Scientist: What is the target, and where does the binder sit on it?

Colleague: It is 8-oxo-dGTP diphosphatase from Roseburia sp. 1XD42-69. The site is a mostly helical surface near its C-terminus, and the binder is a 73-residue minibinder.

Scientist: Here is the target sequence: MRMGKKREITDIFDANCKRTGKTLVRGEKPKEGEYLMAAAAIVRVKESYLVTKRSPRKSMAGKWEFPGGGSRTGEEPIETLRRELEEETGIVVCSHQATFLRQVYYDKFHLLMQVFLVESNAKREDLKLQEEEVCDAMFVNHRELAQLYSHMTDIDKQIYTEAVSPMLLDGLQ

And the starting binder: MPLTPEERAEALAKAEKLLAFAQKNGLDENIITAIKLVIYNLKDPEIGLTPEQLADFMNSPHMQEAMRRYAES

This is the structural model for those sequences.
């Protein structure tokens, strides 16, 4: 998708993730009590999870993340999830393949991250990576995911700890 | 260079004390989950956790809050 230099507009949400009716230009900081919304996909294929590597202009630091991104004006979380997942990876899912896990609040950006578990049968060779955003992708098991933690961005470390780890801890009982 | 068995056992003992404190004092579920994740990684030697990786887990905001609350108790 082409959102390059254009001034992208997004909705401002309250603490309950409800639209306030106000909008914000991307890059501007929300005021106290105002929030942005984003969605992230925890894509699971059997016992493996999809992680993507940030594009080469930034990704030579080796940062890994879960697919996702910020909302556009008028989007519900599931719409943001489906759009970003398809744009970054080529994975197309129906809404019933996605289960809301929880909201993760990333304080630094006033960001209400809506995290979904996405069941998929996608294979690495079928992915269509958006080169402007993603330079690599891997399906990793739970042990490999733990080893990647130190190579994640700060927001993805928080997603891992708050949204992913409950599944890992319960699934190993 | 992964943690030695002795370093792993010491870190695990400290993390388990922190978990017991957090559960007894009703700390936030995210804090409890973060502590459990550290324990999970320390218990599985196949993960090959290094001192740097352990420090990174311990530096997360939830772990820092847990340690702060523990130190003040």
């Amino acid at each position: 998708m082409r959102m390059g230099k254009k001034r992208e507009i997004t909705d401002i949400f309250d603490a309950n993730c409800k639209r306030t009716g106000k909008t914000l230009v991307r890059g501007e900081k929300p005021k106290e009590g105002e929030y942005l919304m984003a969605a992230a996909a925890i894509v699971r294929v059997k016992e493996s999870y999809l992680v993507t590597k940030r594009s080469p202009r930034k990704s030579m630091a080796g940062k890994w993340e879960f697919p996702g991104g910020g909302s556009r004006t008028g989007e519900e979380p599931i719409e943001t999830l489906r759009r970003e997942l398809e744009e970054e990876t080529g994975i197309v899912v129906c809404s019933h393949q996605a289960t809301f896990l929880r909201q993760v609040y990333y304080d630094k950006f006033h960001l209400l991250m809506q995290v979904f578990l996405v069941e998929s049968n996608a294979k690495r060779e079928d992915l269509k990576l958006q080169e402007e955003e993603v330079c690599d992708a891997m399906f990793v098991n739970h042990r490999e995911l733990a080893q990647l933690y130190s190579h994640m961005t700060d927001i993805d470390k928080q997603i891992y700890t708050e949204a992913v780890s409950p599944m890992l801890l319960d699934g190993l009982q | 260079m992964p943690l030695t068995p002795e370093e792993r056992a010491e870190a695990l003992a400290k993390a388990e004390k922190l978990l017991a404190f957090a559960q007894k004092n009703g700390l936030d579920e995210n804090i409890i989950t973060a502590i459990k994740l550290v324990i999970y990684n320390l218990k599985d030697p196949e993960i090959g956790l290094t001192p740097e990786q352990l420090a990174d887990f311990m530096n997360s905001p939830h772990m820092q809050e847990a340690m702060r609350r523990y130190a003040e108790s």

How do they meet?

Colleague: All structures here are modeled, so every effect on binding is a prediction, not a measurement. On binder helix 2, T33, K36, L37 and Y40 lie against a target patch that includes Y160, S165, P166 and L169. The following loop meets target R143 and Q147, and helix 3 covers target Y149. Each design is made from, and compared with, the best so far, which we call the template.

Scientist: What happens with K36→D, D44→A and E46→Y?

Colleague: The design is a far poorer predicted binder, with no reliable placement on the target. In the template, K36 rests on target L169, while loop residues D44 and E46 meet target R143, D44 through a salt bridge. Removing both acids beside that arginine may hurt, but so may the charge reversal at 36.

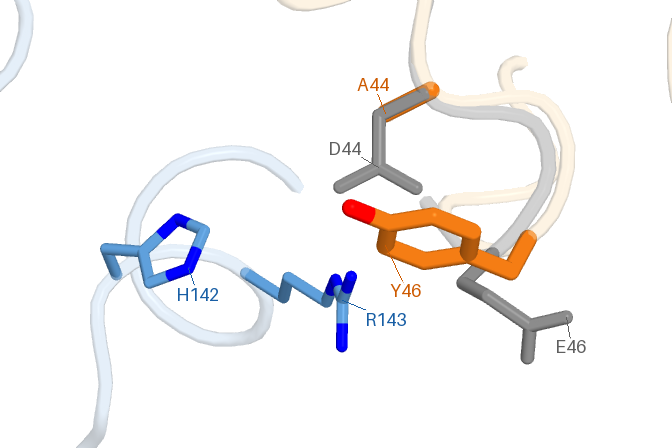
E46→Y and D44→A are overlaid on the template's pose near target H142 and R143, with old side chains gray, new ones orange and target residues blue. Throughout, dashed lines are the polar contacts of just the one model drawn; the description keeps to bonds found in a majority of the models.

Scientist: What about L37→A with F57→Y?

Colleague: That gives a far better predicted binder, which becomes the template. Position 37 in helix 2 trades target Y160 and S165 for T161 and P166. In helix 3, Y57 keeps phenylalanine's contact with target Y149 and also reaches T161, while binder K36 gains a salt bridge to target D170. Tyrosine preserves the ring and adds a hydroxyl, which may suit this partly polar surface, though this design cannot separate the two mutations.

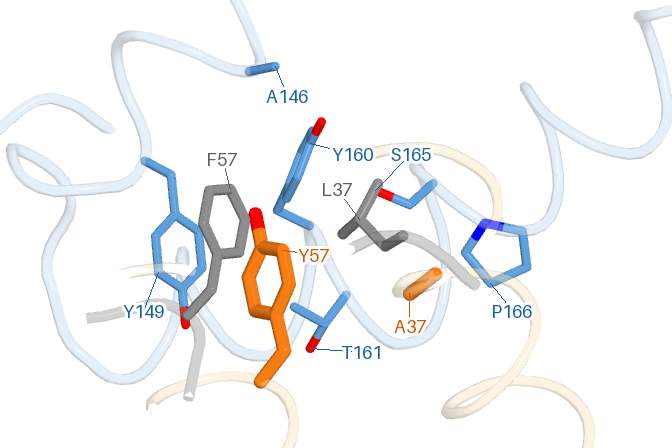
L37→A and F57→Y are shown with target A146, Y149, Y160, T161, S165 and P166.

Scientist: How do N30→Q, N41→T and D44→Y fare?

Colleague: They make a much poorer predicted binder. In helix 2, the longer Q30 loses the hydrogen bond to target R102, and T41 loses those to Y160 and S165. The loop's Y44 finds target H142, A146 and L172 but gives up the R143 salt bridge. The new aromatic contacts apparently cannot repay the polar losses.

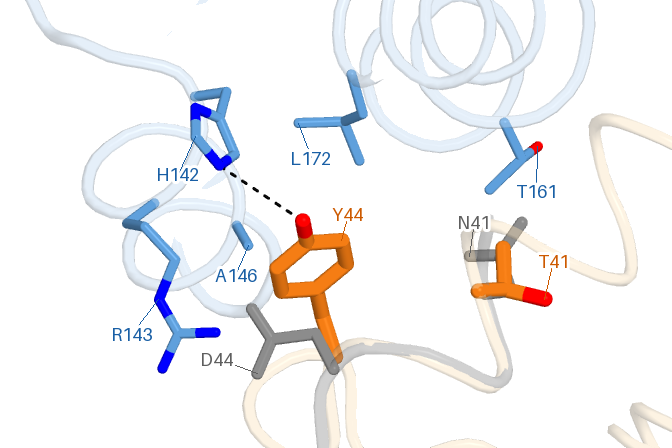
D44→Y and N41→T appear near target H142, R143, A146, T161 and L172, with the template overlaid on the new pose.

Scientist: And T33→E, Y40→S and D44→Y?

Colleague: A far poorer predicted binder results. In the template, T33 touches target R102 and P166, Y40 covers S165, L168 and L169, and D44 pairs with R143. The mutant sits differently, with Y44 against target K53, W64, D136 and M138, and E33 near the like-charged target E125. Serine cannot cover leucines as a ring does, which may help explain the move.

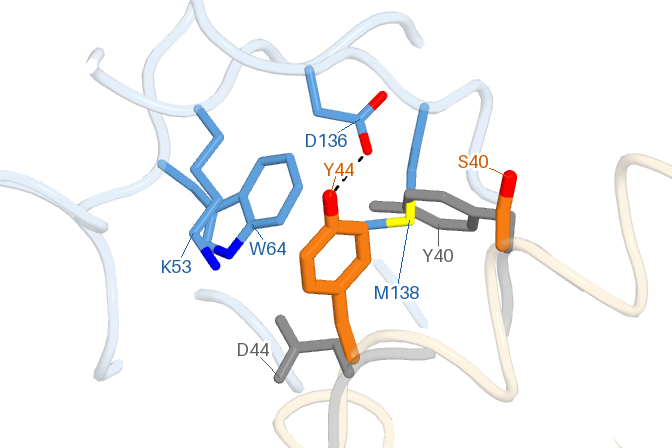
D44→Y and Y40→S are drawn with target K53, W64, D136 and M138, with the template overlaid on the new pose.

Scientist: What comes of K24→E and E46→Y?

Colleague: This is a much better predicted binder, and both mutations enter the template. Position 24 in helix 1 has no lasting target contact before or after, and Y46 lies against target R143 as the glutamate did. Elsewhere, binder Q53 and D56 gain hydrogen bonds to the target's Q147 backbone and S150, respectively. The mutated residues' own contacts do not explain the gain.

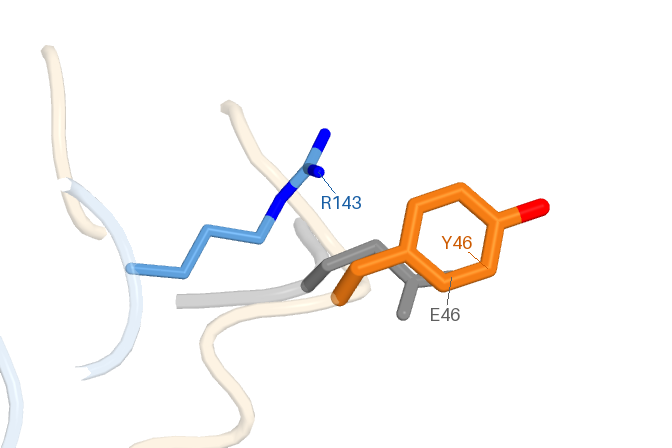
E46→Y is shown beside target R143.

Scientist: Suppose we make A37→L and N59→E.

Colleague: Then we have a far poorer predicted binder. Where A37 only grazes target S165, leucine reaches both Y160 and S165. However, the binder shifts, and its N41, I47 and D56 lose hydrogen bonds to target Y160, Q147 and S150. Position 59 in helix 3 makes no consistent contact either way, so which mutation causes the shift is unclear.

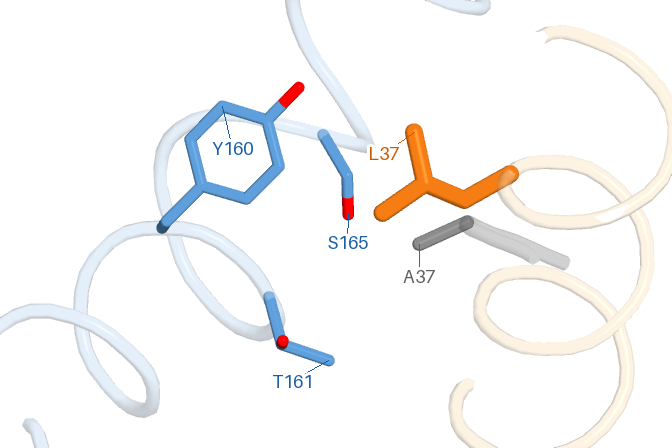
A37→L is shown with target Y160, T161 and S165.

Scientist: What about A37→L together with Y46→E and M67→Q?

Colleague: It is a better predicted binder and the new template. L37 now fits against target Y160, T161 and S165, and E46 adds a salt bridge to its contact with target R143. Position 67 in helix 4 has no regular target partner as either residue. Fuller packing and charge pairing plausibly help. Since the same leucine also appears in the previous design, its value seems to depend on the accompanying mutations.

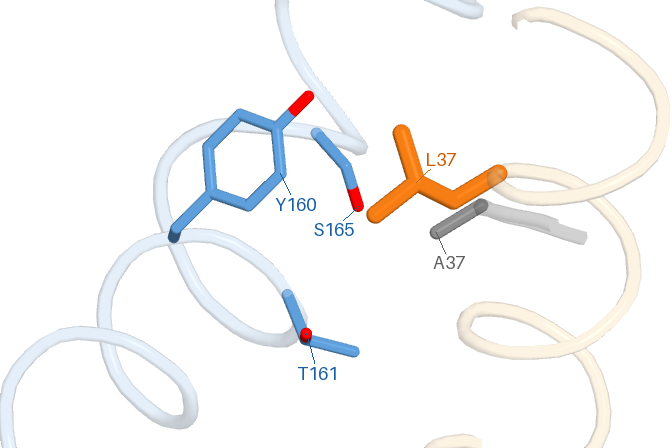
A37→L is drawn beside target Y160, T161 and S165.

Scientist: How does N30→D with D56→M turn out?

Colleague: As a much poorer predicted binder, whose position on the target is uncertain. The template's N30 hydrogen-bonds to target R102 and touches E162, while D56 touches target Y149 and hydrogen-bonds to S150. An acid at 30 might be repelled by E162, and methionine is a weak substitute for aspartate as a hydrogen-bond acceptor.

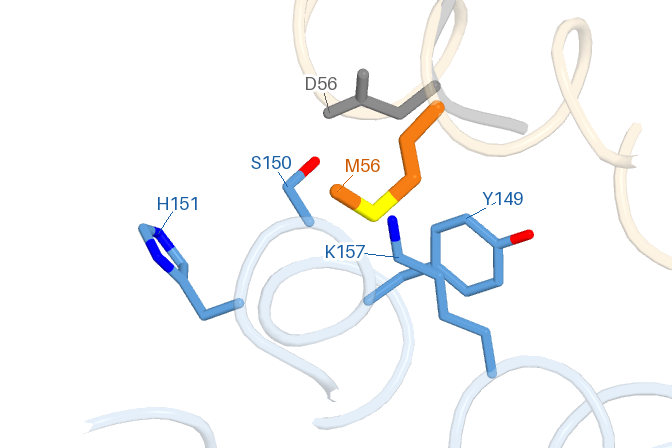
D56→M is overlaid on the template's pose near target Y149, S150, H151 and K157.

Scientist: And L37→A with Y57→L?

Colleague: That pair yields a far poorer predicted binder. Of leucine's target partners, A37 keeps only T161. L57 still touches target Y149 but loses Y160 and the hydrogen bond to the A146 backbone. Both positions thus let go of Y160. Alanine serves at 37 in earlier templates, so I suspect the lost tyrosine more.

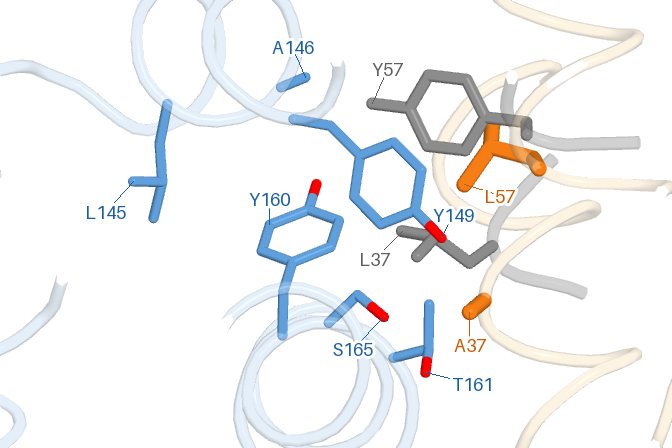
L37→A and Y57→L appear among target L145, A146, Y149, Y160, T161 and S165.

Scientist: What do A34→Y and H62→K do?

Colleague: They produce a much poorer predicted binder with no dependable pose. In the template, A34 of helix 2 just brushes target T161, and H62 of helix 4 hydrogen-bonds to target E162. A ring at 34 may crowd the interface, and lysine, despite its suitable charge, may not reproduce histidine's geometry.

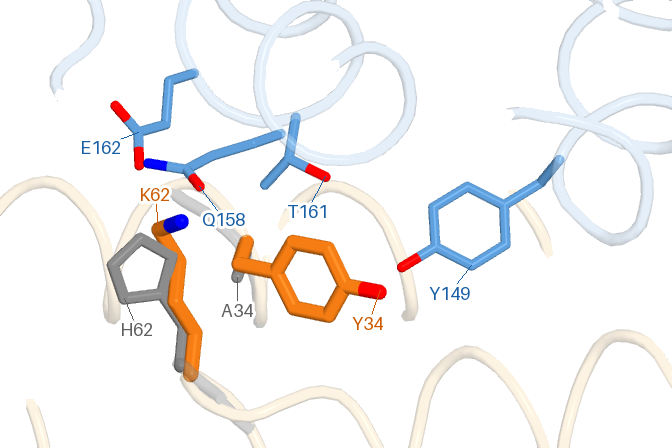
H62→K and A34→Y are overlaid on the template's pose near target Y149, Q158, T161 and E162.

Scientist: How about L49→I and Y57→R?

Colleague: The predicted binder is poorer. Loop position 49 loses its faint contact with target A146 and Q147. R57 retains the hydrogen bond to the target's A146 backbone and the contact with Y149, but no longer reaches Y160. This suggests that tyrosine's ring matters alongside its hydrogen bond, although I49 may share the blame.

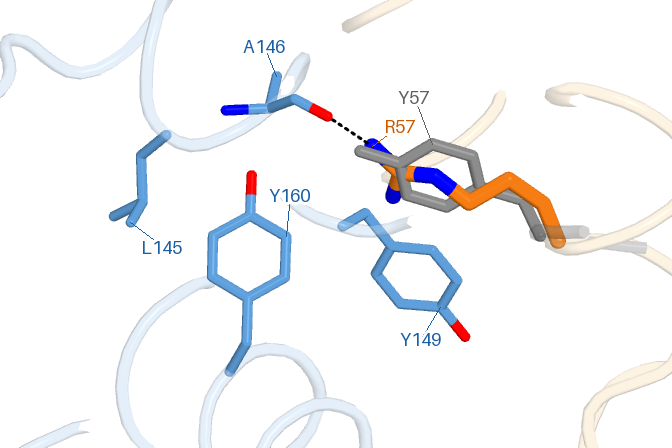
Y57→R is shown with target L145, A146, Y149 and Y160.

Scientist: What follows from L37→V, Q53→L and Y57→A?

Colleague: A far poorer predicted binder. The shorter V37 keeps only target S165, and A57 only Y149. In helix 3, L53 touches target Q147, but its hydrocarbon side chain cannot make glutamine's hydrogen bonds. The design probably suffers from losing packing and polar anchoring together.

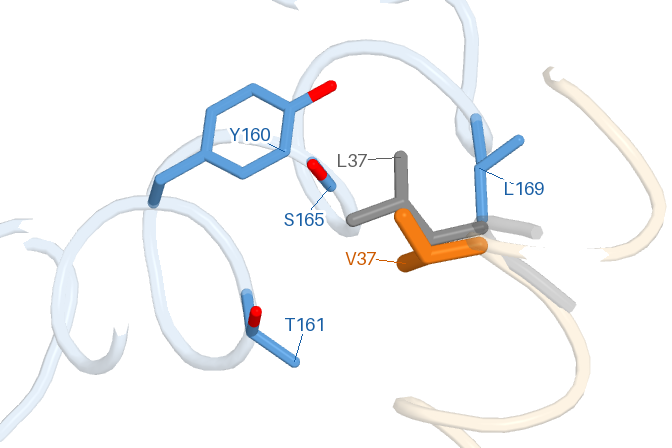
L37→V is shown with target Y160, T161, S165 and L169.

Scientist: And A34→K with L49→I?

Colleague: This too is a much poorer predicted binder. K34 touches target T161 more fully than alanine and hydrogen-bonds to Y149, while position 49 stays marginal near Q147. Yet binder I47 and H62 lose their hydrogen bonds to target Q147 and E162. As with tyrosine, a large residue at 34 may disturb the surrounding fit.

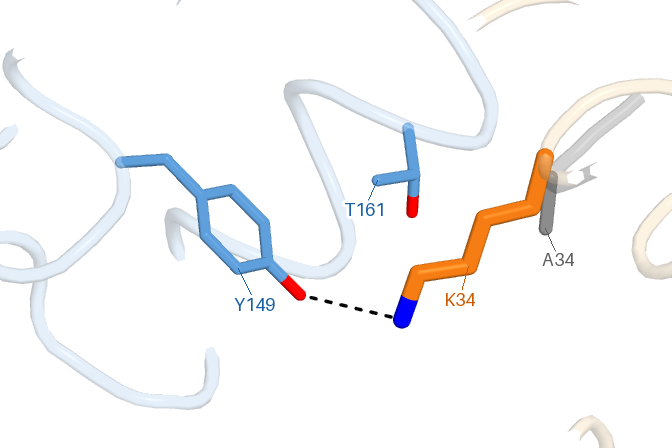
A34→K is drawn with target Y149 and T161.

Scientist: Where do E29→D and N41→L leave us?

Colleague: With a comparable predicted binder, so the template stays. In helix 2, the shorter D29 loses the salt bridge to target R102. L41 gives up the hydrogen bond to target Y160 and merely skims it and A146. Binder Y40 gains a hydrogen bond to target H142, which may compensate, but neither lost interaction looks essential.

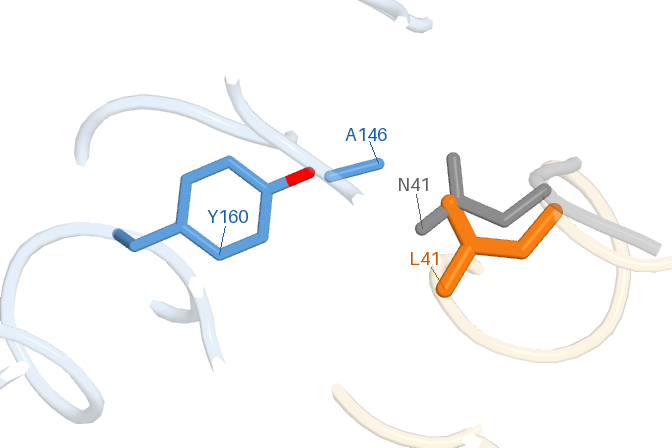
N41→L is shown near target A146 and Y160.

Scientist: What about E29→V, L37→Y and D56→Y?

Colleague: Together they give a far poorer predicted binder that cannot be placed with confidence. They remove the acids that meet target R102 and S150, and put a ring where leucine fits against Y160, T161 and S165. Since the previous design tolerates losing the salt bridge at 29, positions 37 and 56 are likelier culprits.

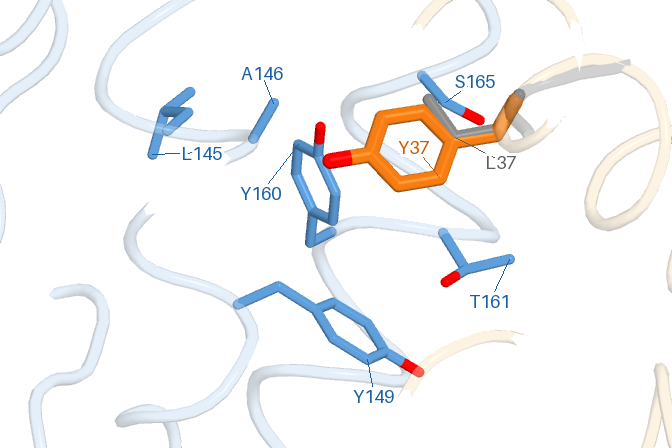
L37→Y is overlaid on the template's pose among target L145, A146, Y149, Y160, T161 and S165.

Scientist: How do Q53→K and D56→S compare?

Colleague: The result is a much poorer predicted binder, with no trustworthy pose. In the template, these helix 3 residues hydrogen-bond to target Q147 and S150. Lysine's side chain cannot accept a hydrogen bond as glutamine's can, and serine has less reach than aspartate. The added net positive charge may also be unwelcome near target K157.

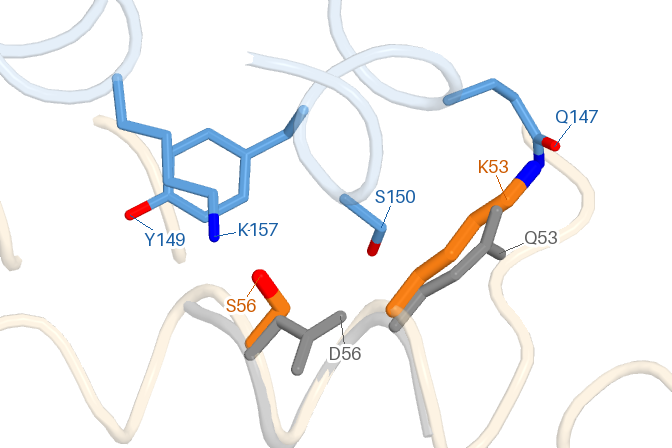
Q53→K and D56→S are overlaid on the template's pose near target Q147, Y149, S150 and K157.

Scientist: And K36→M with L37→M?

Colleague: As a predicted binder it is about level with the template, which is kept. M36 rests on target L169 as lysine does, suggesting that this contact relies on the nonpolar chain. M37 keeps target Y160 and S165 and exchanges T161 for L168 and L169, while binder Y40 loses H142 and L168. Flexible methionine seems to redistribute the packing without improving it.

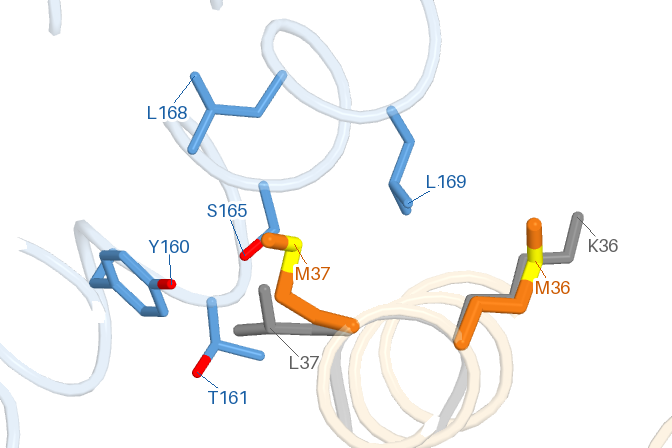
L37→M and K36→M appear with target Y160, T161, S165, L168 and L169.

Scientist: Which design is best overall?

Colleague: The template made by A37→L, Y46→E and M67→Q: MPLTPEERAEALAKAEKLLAFAQENGLDENIITAIKLVIYNLKDPEIGLTPEQLADYMNSPHMQEAQRRYAES

It is a far better predicted binder than the start, with a confidently modeled interface. Positions 37 and 46 are back to their original residues, leaving K24→E, F57→Y and M67→Q as the net mutations. Of these, only Y57 consistently touches the target, and none is tested alone.

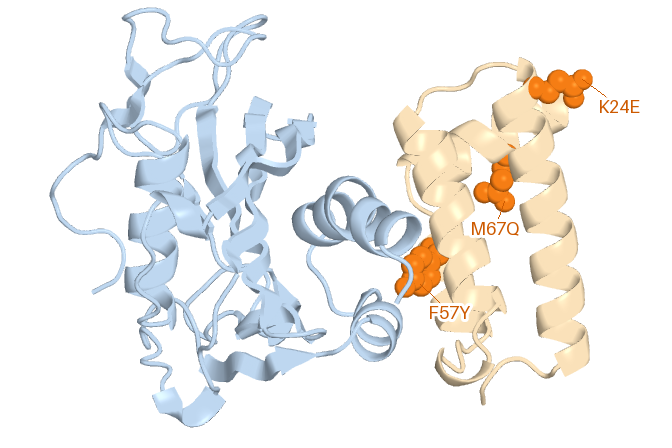
The final complex shows the target in pale blue and the binder in pale orange, with side chains that differ from the start as orange spheres.

Scientist: So what does this target want from a binder?

Colleague: The predictions favor a packed center with polar anchors around it. At binder position 57 they favor tyrosine, which lies against target Y149 and Y160 and hydrogen-bonds to the A146 backbone. On helix 2, L37 and Y40 cover the patch around target Y160, S165, L168 and L169. Methionine or alanine can serve at 37 in some combinations, and 36 accepts lysine or methionine.

Around that center, they favor acids at 44 and 46 facing target R143, although 46 also takes tyrosine. They also favor keeping the hydrogen bonds from binder N30, Q53, D56 and H62 to target R102, Q147, S150 and E162, respectively. Positions 29 and 41 appear more forgiving.

Because the mutations come in groups, the cautions are inferences: avoid bulk at 34, a ring at 37, losing the rings at 40 and 57, and trading away those polar anchors.